Side-chain variants of a nanobody against a Morganella AadA domain protein

The starting design was a 119-residue nanobody, modelled with all three CDR loops against a largely helical surface of its target, an adenylyltransferase AadA C-terminal domain-containing protein from Morganella.

Starting design: EVQLVESGGGLVQPGRSLTLSCAASGFTLSFFIMGWYRQAPGKQRELVAAINSGSTDYADSVKGRFTISRDNAKNSIYLQMNSLRPEDTALYYCARLYKVGGRYGPDVWGQGTQVTVSS

Target: MPLLNGDAAVIFDAVPQTDLKRAFSATLAQWNTPEDWENDECNIILALSRIAYTLTTWHIASKADAAAWLAESISDPQLQQLLQAAKHSYLTGESFPVSDKQAISCCILSLRALCDEKLS

Computed backbone of the complex, before any changes:
Amino acid sequence: MPLLNGDAAVIFDAVPQTDLKRAFSATLAQWNTPEDWENDECNIILALSRIAYTLTTWHIASKADAAAWLAESISDPQLQQLLQAAKHSYLTGESFPVSDKQAISCCILSLRALCDEKLS
Amino acid sequence: EVQLVESGGGLVQPGRSLTLSCAASGFTLSFFIMGWYRQAPGKQRELVAAINSGSTDYADSVKGRFTISRDNAKNSIYLQMNSLRPEDTALYYCARLYKVGGRYGPDVWGQGTQVTVSS
């Protein structure tokens, strides 16, 4: 397309928000109880970070960049520590610490709630 | 159902004090960076103060006179405003904040409370 009848950025941003929101809603619906994230905690925290980033900024980031952005944007130190740990595990391949199951559940449910708020 | 409700504005004389309150509902306030903005007539909104778990930030024009604080049990933040000046006259807004590139971006606003400092 050599010339456009409008802004080129509008054409490249043409993914309908309603389709994207519907896909995110379907993804989030998988994660309701600790059984849903057992043995997959790090991946789910990173996925939630990417969803939250896109719903807040309408841009796409890597898992590491989304987690870093979220850790910088949230005030809760425990949640910040878990986001940093998830980023670290992803970048290095080291095991994600899962000993504090209640903190992990609180983290995942808090990120779910943030995403759900943006989807409504 | 996410909501921020400010209160405590009013008419005060220069040199006096006033405390603004902001109650949050629909989210846990302590998980987020929170702030106060103000908008004087004919001007753009400006950040006055921000608070997160480990620190506070203030605009230069209010530093030493204003104090932001947080009460997690009441899901609320406050702005203590001392030594008020006529140039502090503005509509004051509570906001929930996020960071982009080291700068604050508001994503939830209250409706505002008016502060008027006048003889």

Every structure and effect on binding here was computed, and none was measured. Numbering runs sequentially along each chain and follows no antibody scheme.

The binder's F31, N52, S53 and R70 made hydrogen bonds with the target's loop residue S75. Binder F32 and I33 rested on target L114 and S73, respectively. CDR3 reached target T56, W69, E72 and S73, and formed salt bridges with target E117 and K118. Each candidate was compared with the reference, meaning the best design up to that point.

1. We began with V100->F in CDR3, where valine only grazed target W69. Predicted engagement improved, and this candidate became the reference. The phenylalanine lay against target Y53 and W69, suggesting that its ring reached an aromatic surface that valine was too short to cover.

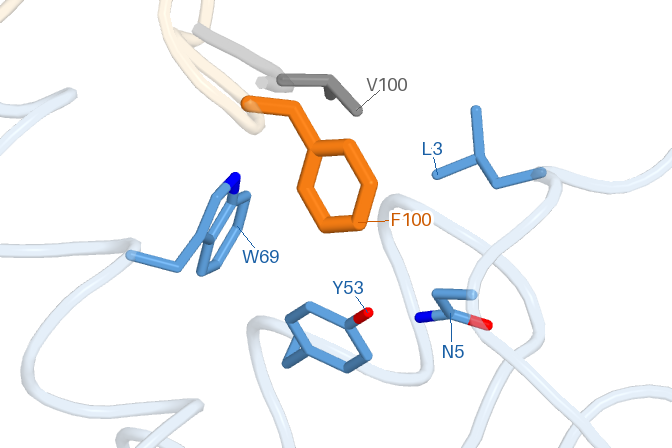
V100->F near target Y53 and W69, with the old side chain gray, the new one orange and target residues blue. Throughout, dashed lines are the polar contacts of just the one model drawn; the text counts only contacts that most of the models share.

2. Next door came K99->Y. The lysine leaned on target E72 while its backbone hydrogen-bonded to target W69 and S73. With this mutation, engagement was expected to be severely impaired, so lysine stayed. The binder could not be placed reliably, leaving no contacts to explain the loss.

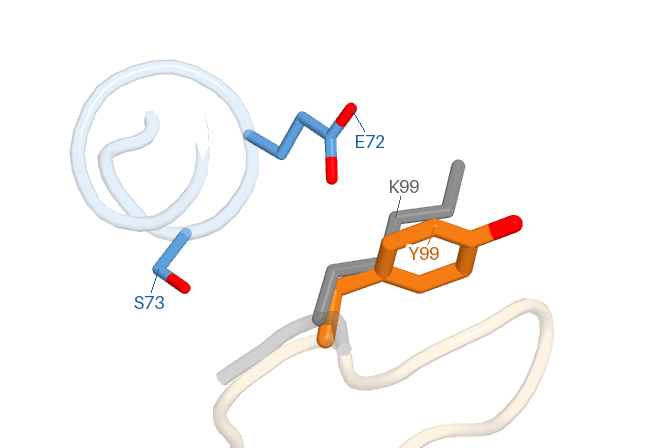
K99->Y beside target E72 and S73.

3. Y98->D replaced a CDR3 tyrosine that sat against target T56 and W69. In terms of predicted binding, it was a large step backward and was dropped. No dependable pose emerged, but a short, charged side chain plausibly made a poor substitute for a ring beside a tryptophan.

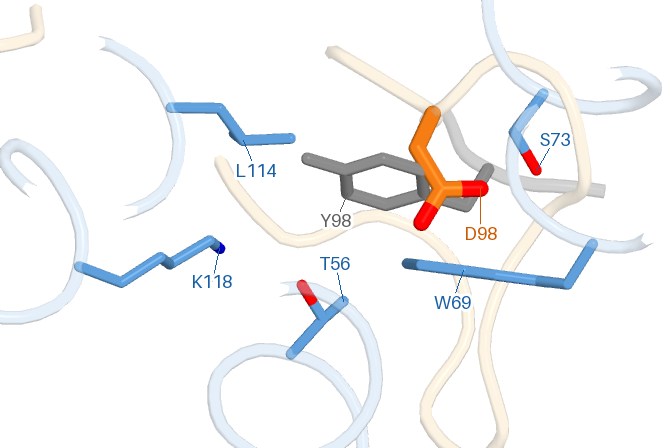
Y98->D, laid onto the reference pose, with target T56, W69 and S73.

4. P106->A changed a CDR3 proline that had no consistent contact with the target. The variant was predicted to bind better and became the reference. Alanine made no consistent contact either, although binder F100 traded target W69 for H59. Removing proline's backbone constraint may have let the loop settle differently.

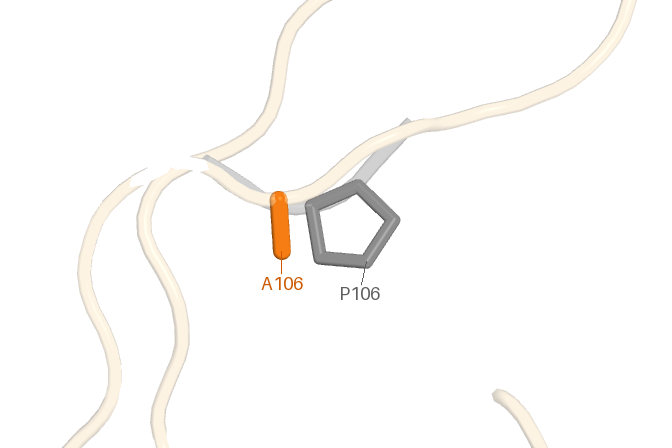
P106->A, with no target residue close enough to draw.

5. D107->E lengthened a CDR3 acid that paired with target K118 and lay near the like charge of target E117. In the model it looked like a worse binder than the reference, and aspartate stayed. Glutamate still formed the salt bridge, so the contacts offered no clear explanation.

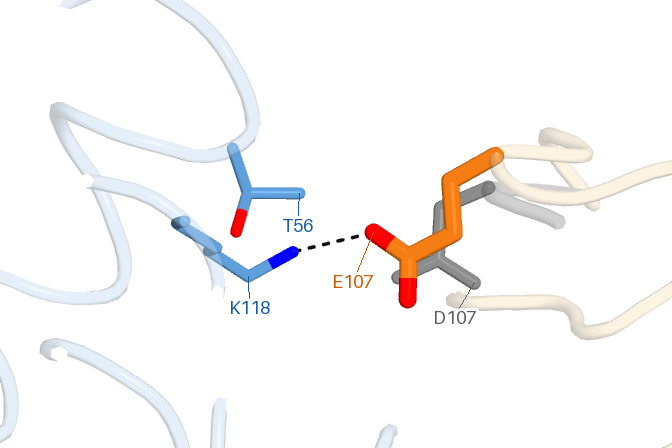
D107->E with target T56 and K118.

6. N52->H/D107->H altered that same aspartate along with a CDR2 asparagine hydrogen-bonded to target S75. Computed engagement was comparable to that of the reference, which was retained. H52 only brushed target S75, while H107 lay against target T56 and K118 and hydrogen-bonded to the latter. Those contacts may have offset the lost salt bridge, but the two mutations' effects could not be separated.

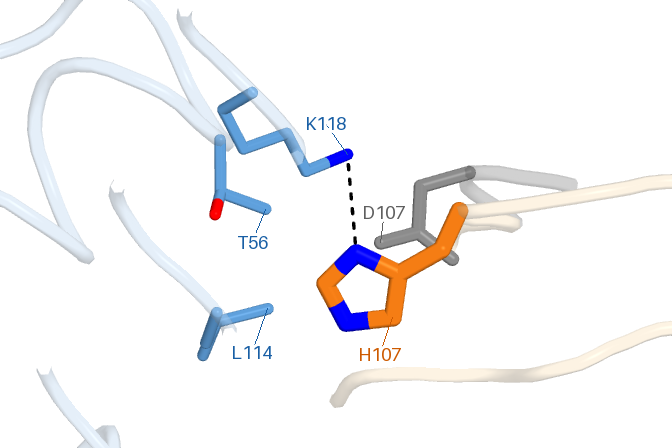
D107->H with target T56, L114 and K118.

7. Y98->N put a small, neutral amide in place of the ring on target T56 and W69. A binder carrying it was expected to engage far less well, and it was set aside. Asparagine scarcely reached target T56 and S73, and binder F100 lost touch with target H59. This suggested that the earlier aspartate had suffered from missing bulk, whatever its charge added.

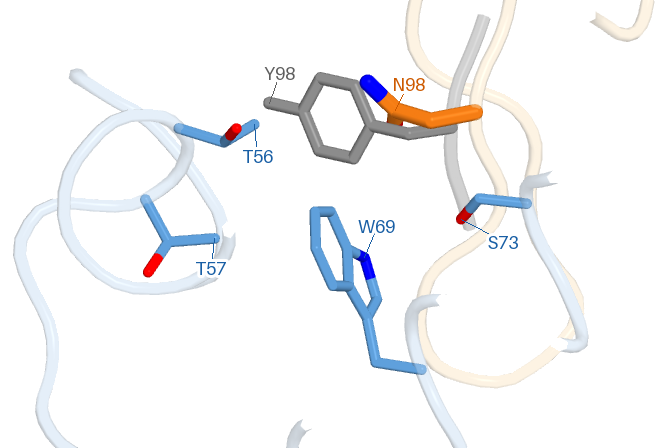
Y98->N among target T56, T57, W69 and S73.

8. S30->T/Y98->V changed the same tyrosine together with a CDR1 serine that skimmed target S75 and D76. For predicted binding, the pair was a major setback, and neither was kept. T30 skimmed the same residues, V98 held target T56 but lost W69, and binder F100 again left target H59. The missing ring was the likelier cause, though this candidate did not isolate it.

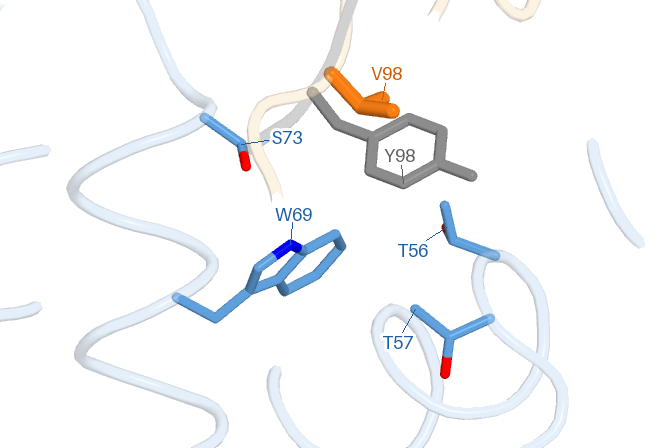
Y98->V among target T56, T57, W69 and S73.

9. F31->E/D107->S removed the acid paired with target K118 and a CDR1 ring nestled among target I74, D76, L79 and S110. The variant was predicted to bind far worse and was discarded. Its placement was uncertain. Putting a charge beside hydrophobic and acidic residues could have hurt, as could losing the salt bridge.

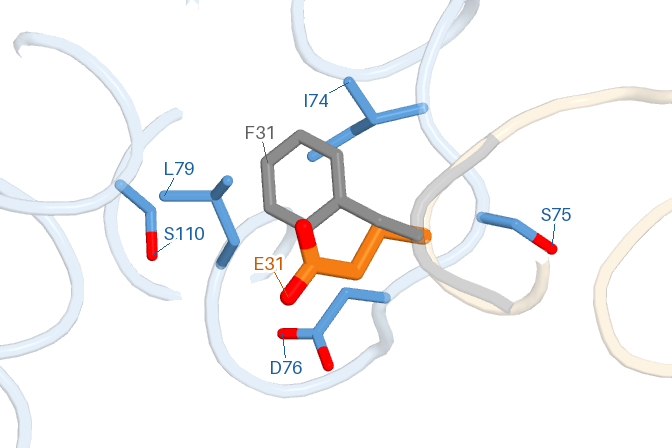
F31->E, laid onto the reference pose, with target I74, S75, D76, L79 and S110.

10. I33->S shrank the CDR1 isoleucine resting on target S73. It looked like a much weaker binder in the model, so isoleucine stayed. Serine hydrogen-bonded to the backbone of target S73, and binder S53 gained a hydrogen bond to target Q80. Apparently these polar contacts could not replace the nonpolar packing.

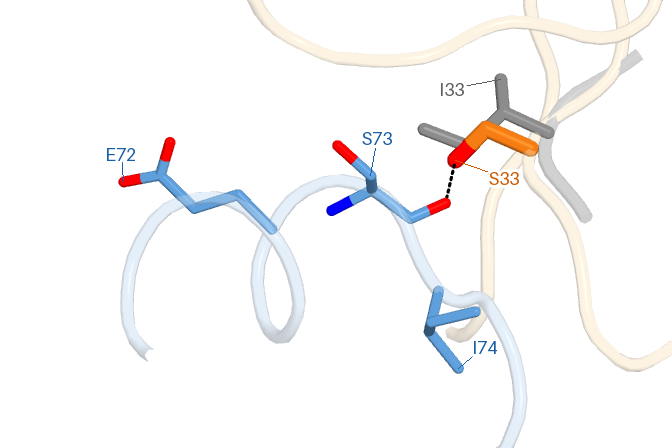
I33->S beside target E72, S73 and I74.

11. R96->Y replaced the CDR3 arginine that formed a salt bridge with target E117 near the positive target K118. Predicted engagement fell sharply, and the reference stood. There was no trustworthy pose to inspect, but pairing with the glutamate probably mattered more than any repulsion from the lysine.

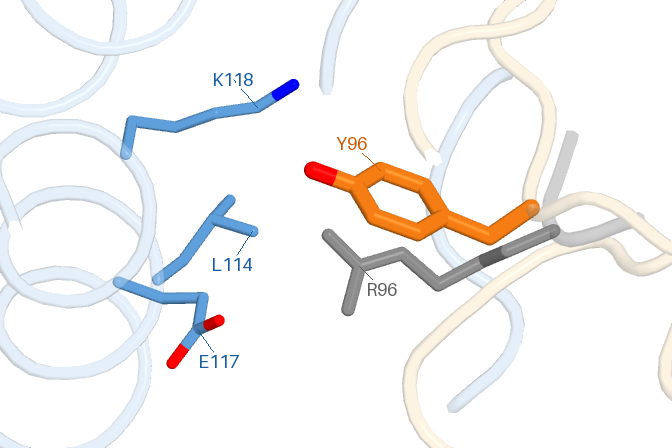
R96->Y with target L114, E117 and K118.

12. F100->M/D107->S exchanged the ring now lying on target Y53, T57 and H59, along with the aspartate paired with target K118. With both mutations, engagement was expected to suffer badly, and neither was carried forward. Methionine found no stable contact, and serine hardly reached K118. Two CDR3 footholds seemed to have weakened at once, so neither could take all the blame.

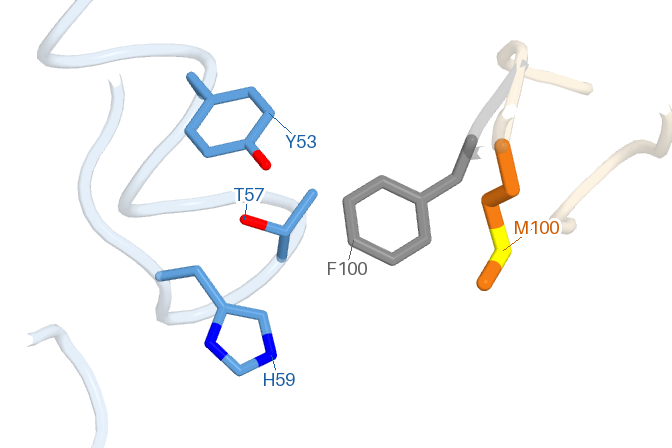
F100->M with target Y53, T57 and H59.

13. F31->I put a smaller hydrophobic residue where phenylalanine touched target I74, D76, L79 and S110. In terms of predicted binding it was an improvement, and it became the reference. Isoleucine kept the backbone hydrogen bond with target S75 but lost the ring's packing. The contacts did not explain the gain, though they suggested that the ring was dispensable.

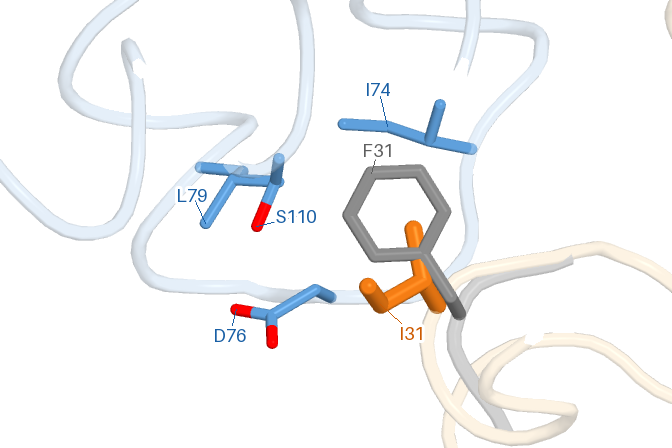
F31->I among target I74, D76, L79 and S110.

14. I33->H brought a polar ring to the position resting on target S73. This variant was predicted to bind worse and was not kept. Histidine touched target S73 and I74 and hydrogen-bonded to the backbone of target E72. As with serine, added hydrogen bonding seemed to be worth less here than isoleucine's nonpolar shape.

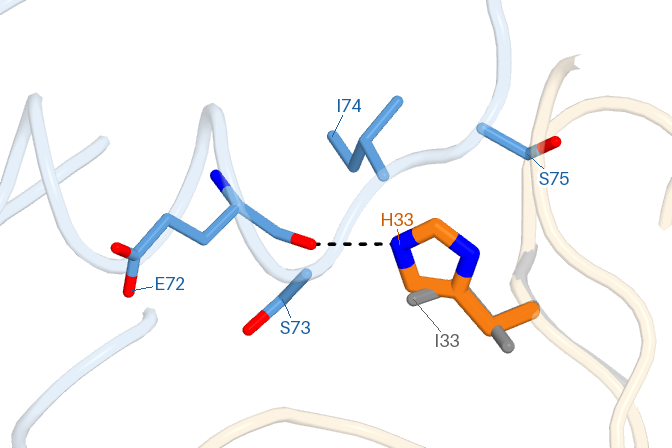
I33->H beside target E72, S73, I74 and S75.

15. F100->P replaced the phenylalanine, which in this reference lay on target Y53 and T57. The modelled variant looked like a far poorer binder and was dropped. Proline made only glancing contact with target W69. It probably lacked the necessary reach, and it may also have constrained the loop.

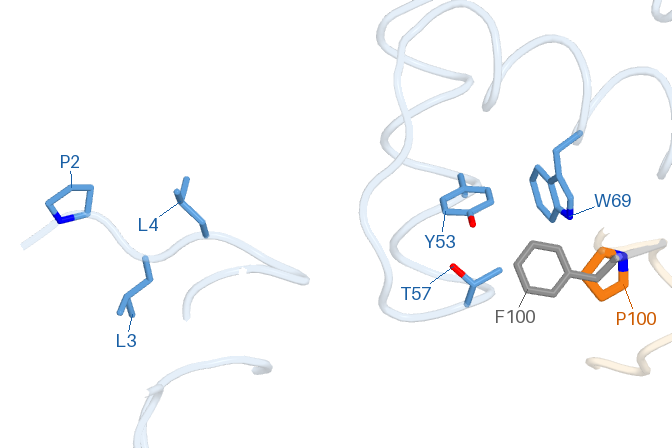
F100->P near target Y53, T57 and W69.

16. N52->S/G105->K changed the asparagine hydrogen-bonded to target S75 and a CDR3 glycine with no lasting target contact. Predicted engagement improved over the reference, and both mutations were kept. S52 only grazed target S75, and K105 found no regular partner, so the contacts revealed neither the reason nor which mutation was responsible.

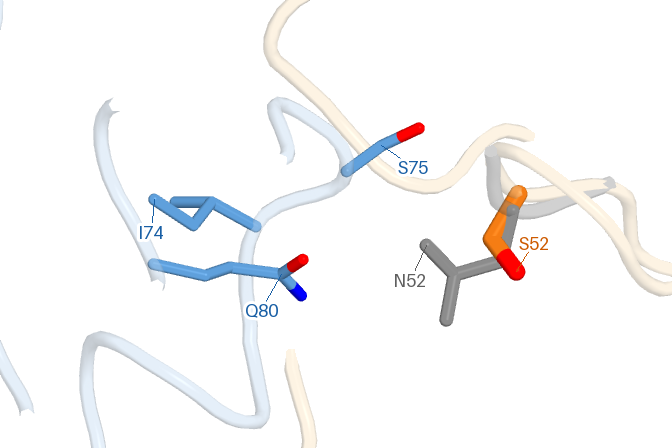
N52->S near target I74, S75 and Q80.

The best design overall carried F31->I/N52->S/V100->F/G105->K/P106->A. Its interface was confidently modelled, and its predicted binding ranked far above that of the start.

Final design: EVQLVESGGGLVQPGRSLTLSCAASGFTLSIFIMGWYRQAPGKQRELVAAISSGSTDYADSVKGRFTISRDNAKNSIYLQMNSLRPEDTALYYCARLYKFGGRYKADVWGQGTQVTVSS

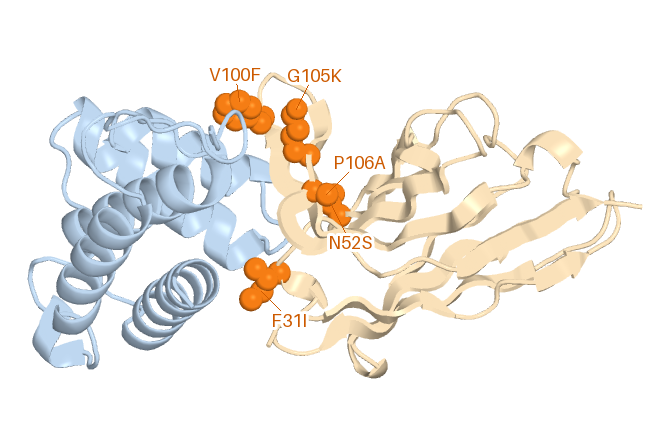
The final complex, with the target pale blue, the binder pale orange and side chains that differ from the start as orange spheres.

So what did this target want? The predictions favored two aromatic residues in the binder's CDR3: Y98 against target T56 and W69, and F100 against target Y53, T57 and H59. Between them they favored keeping K99, whose backbone bonded to target W69 and S73. They also favored complementary charges, with binder R96 facing target E117 and binder D107 facing target K118, although histidine at 107 was tolerated in one double mutant.

In CDR1, the preference was for isoleucine at 31 and 33, with F32, which was never varied, on target L114. Target S75 stayed hydrogen-bonded to the binder's S53, R70 and the backbone of residue 31. Binder A106 and the S52/K105 pair were favored despite little direct contact.

The predictions argued against shrinking either CDR3 ring, placing tyrosine at 96 or 99, lengthening the acid at 107, or trading the nonpolar packing at 33 for hydrogen bonds.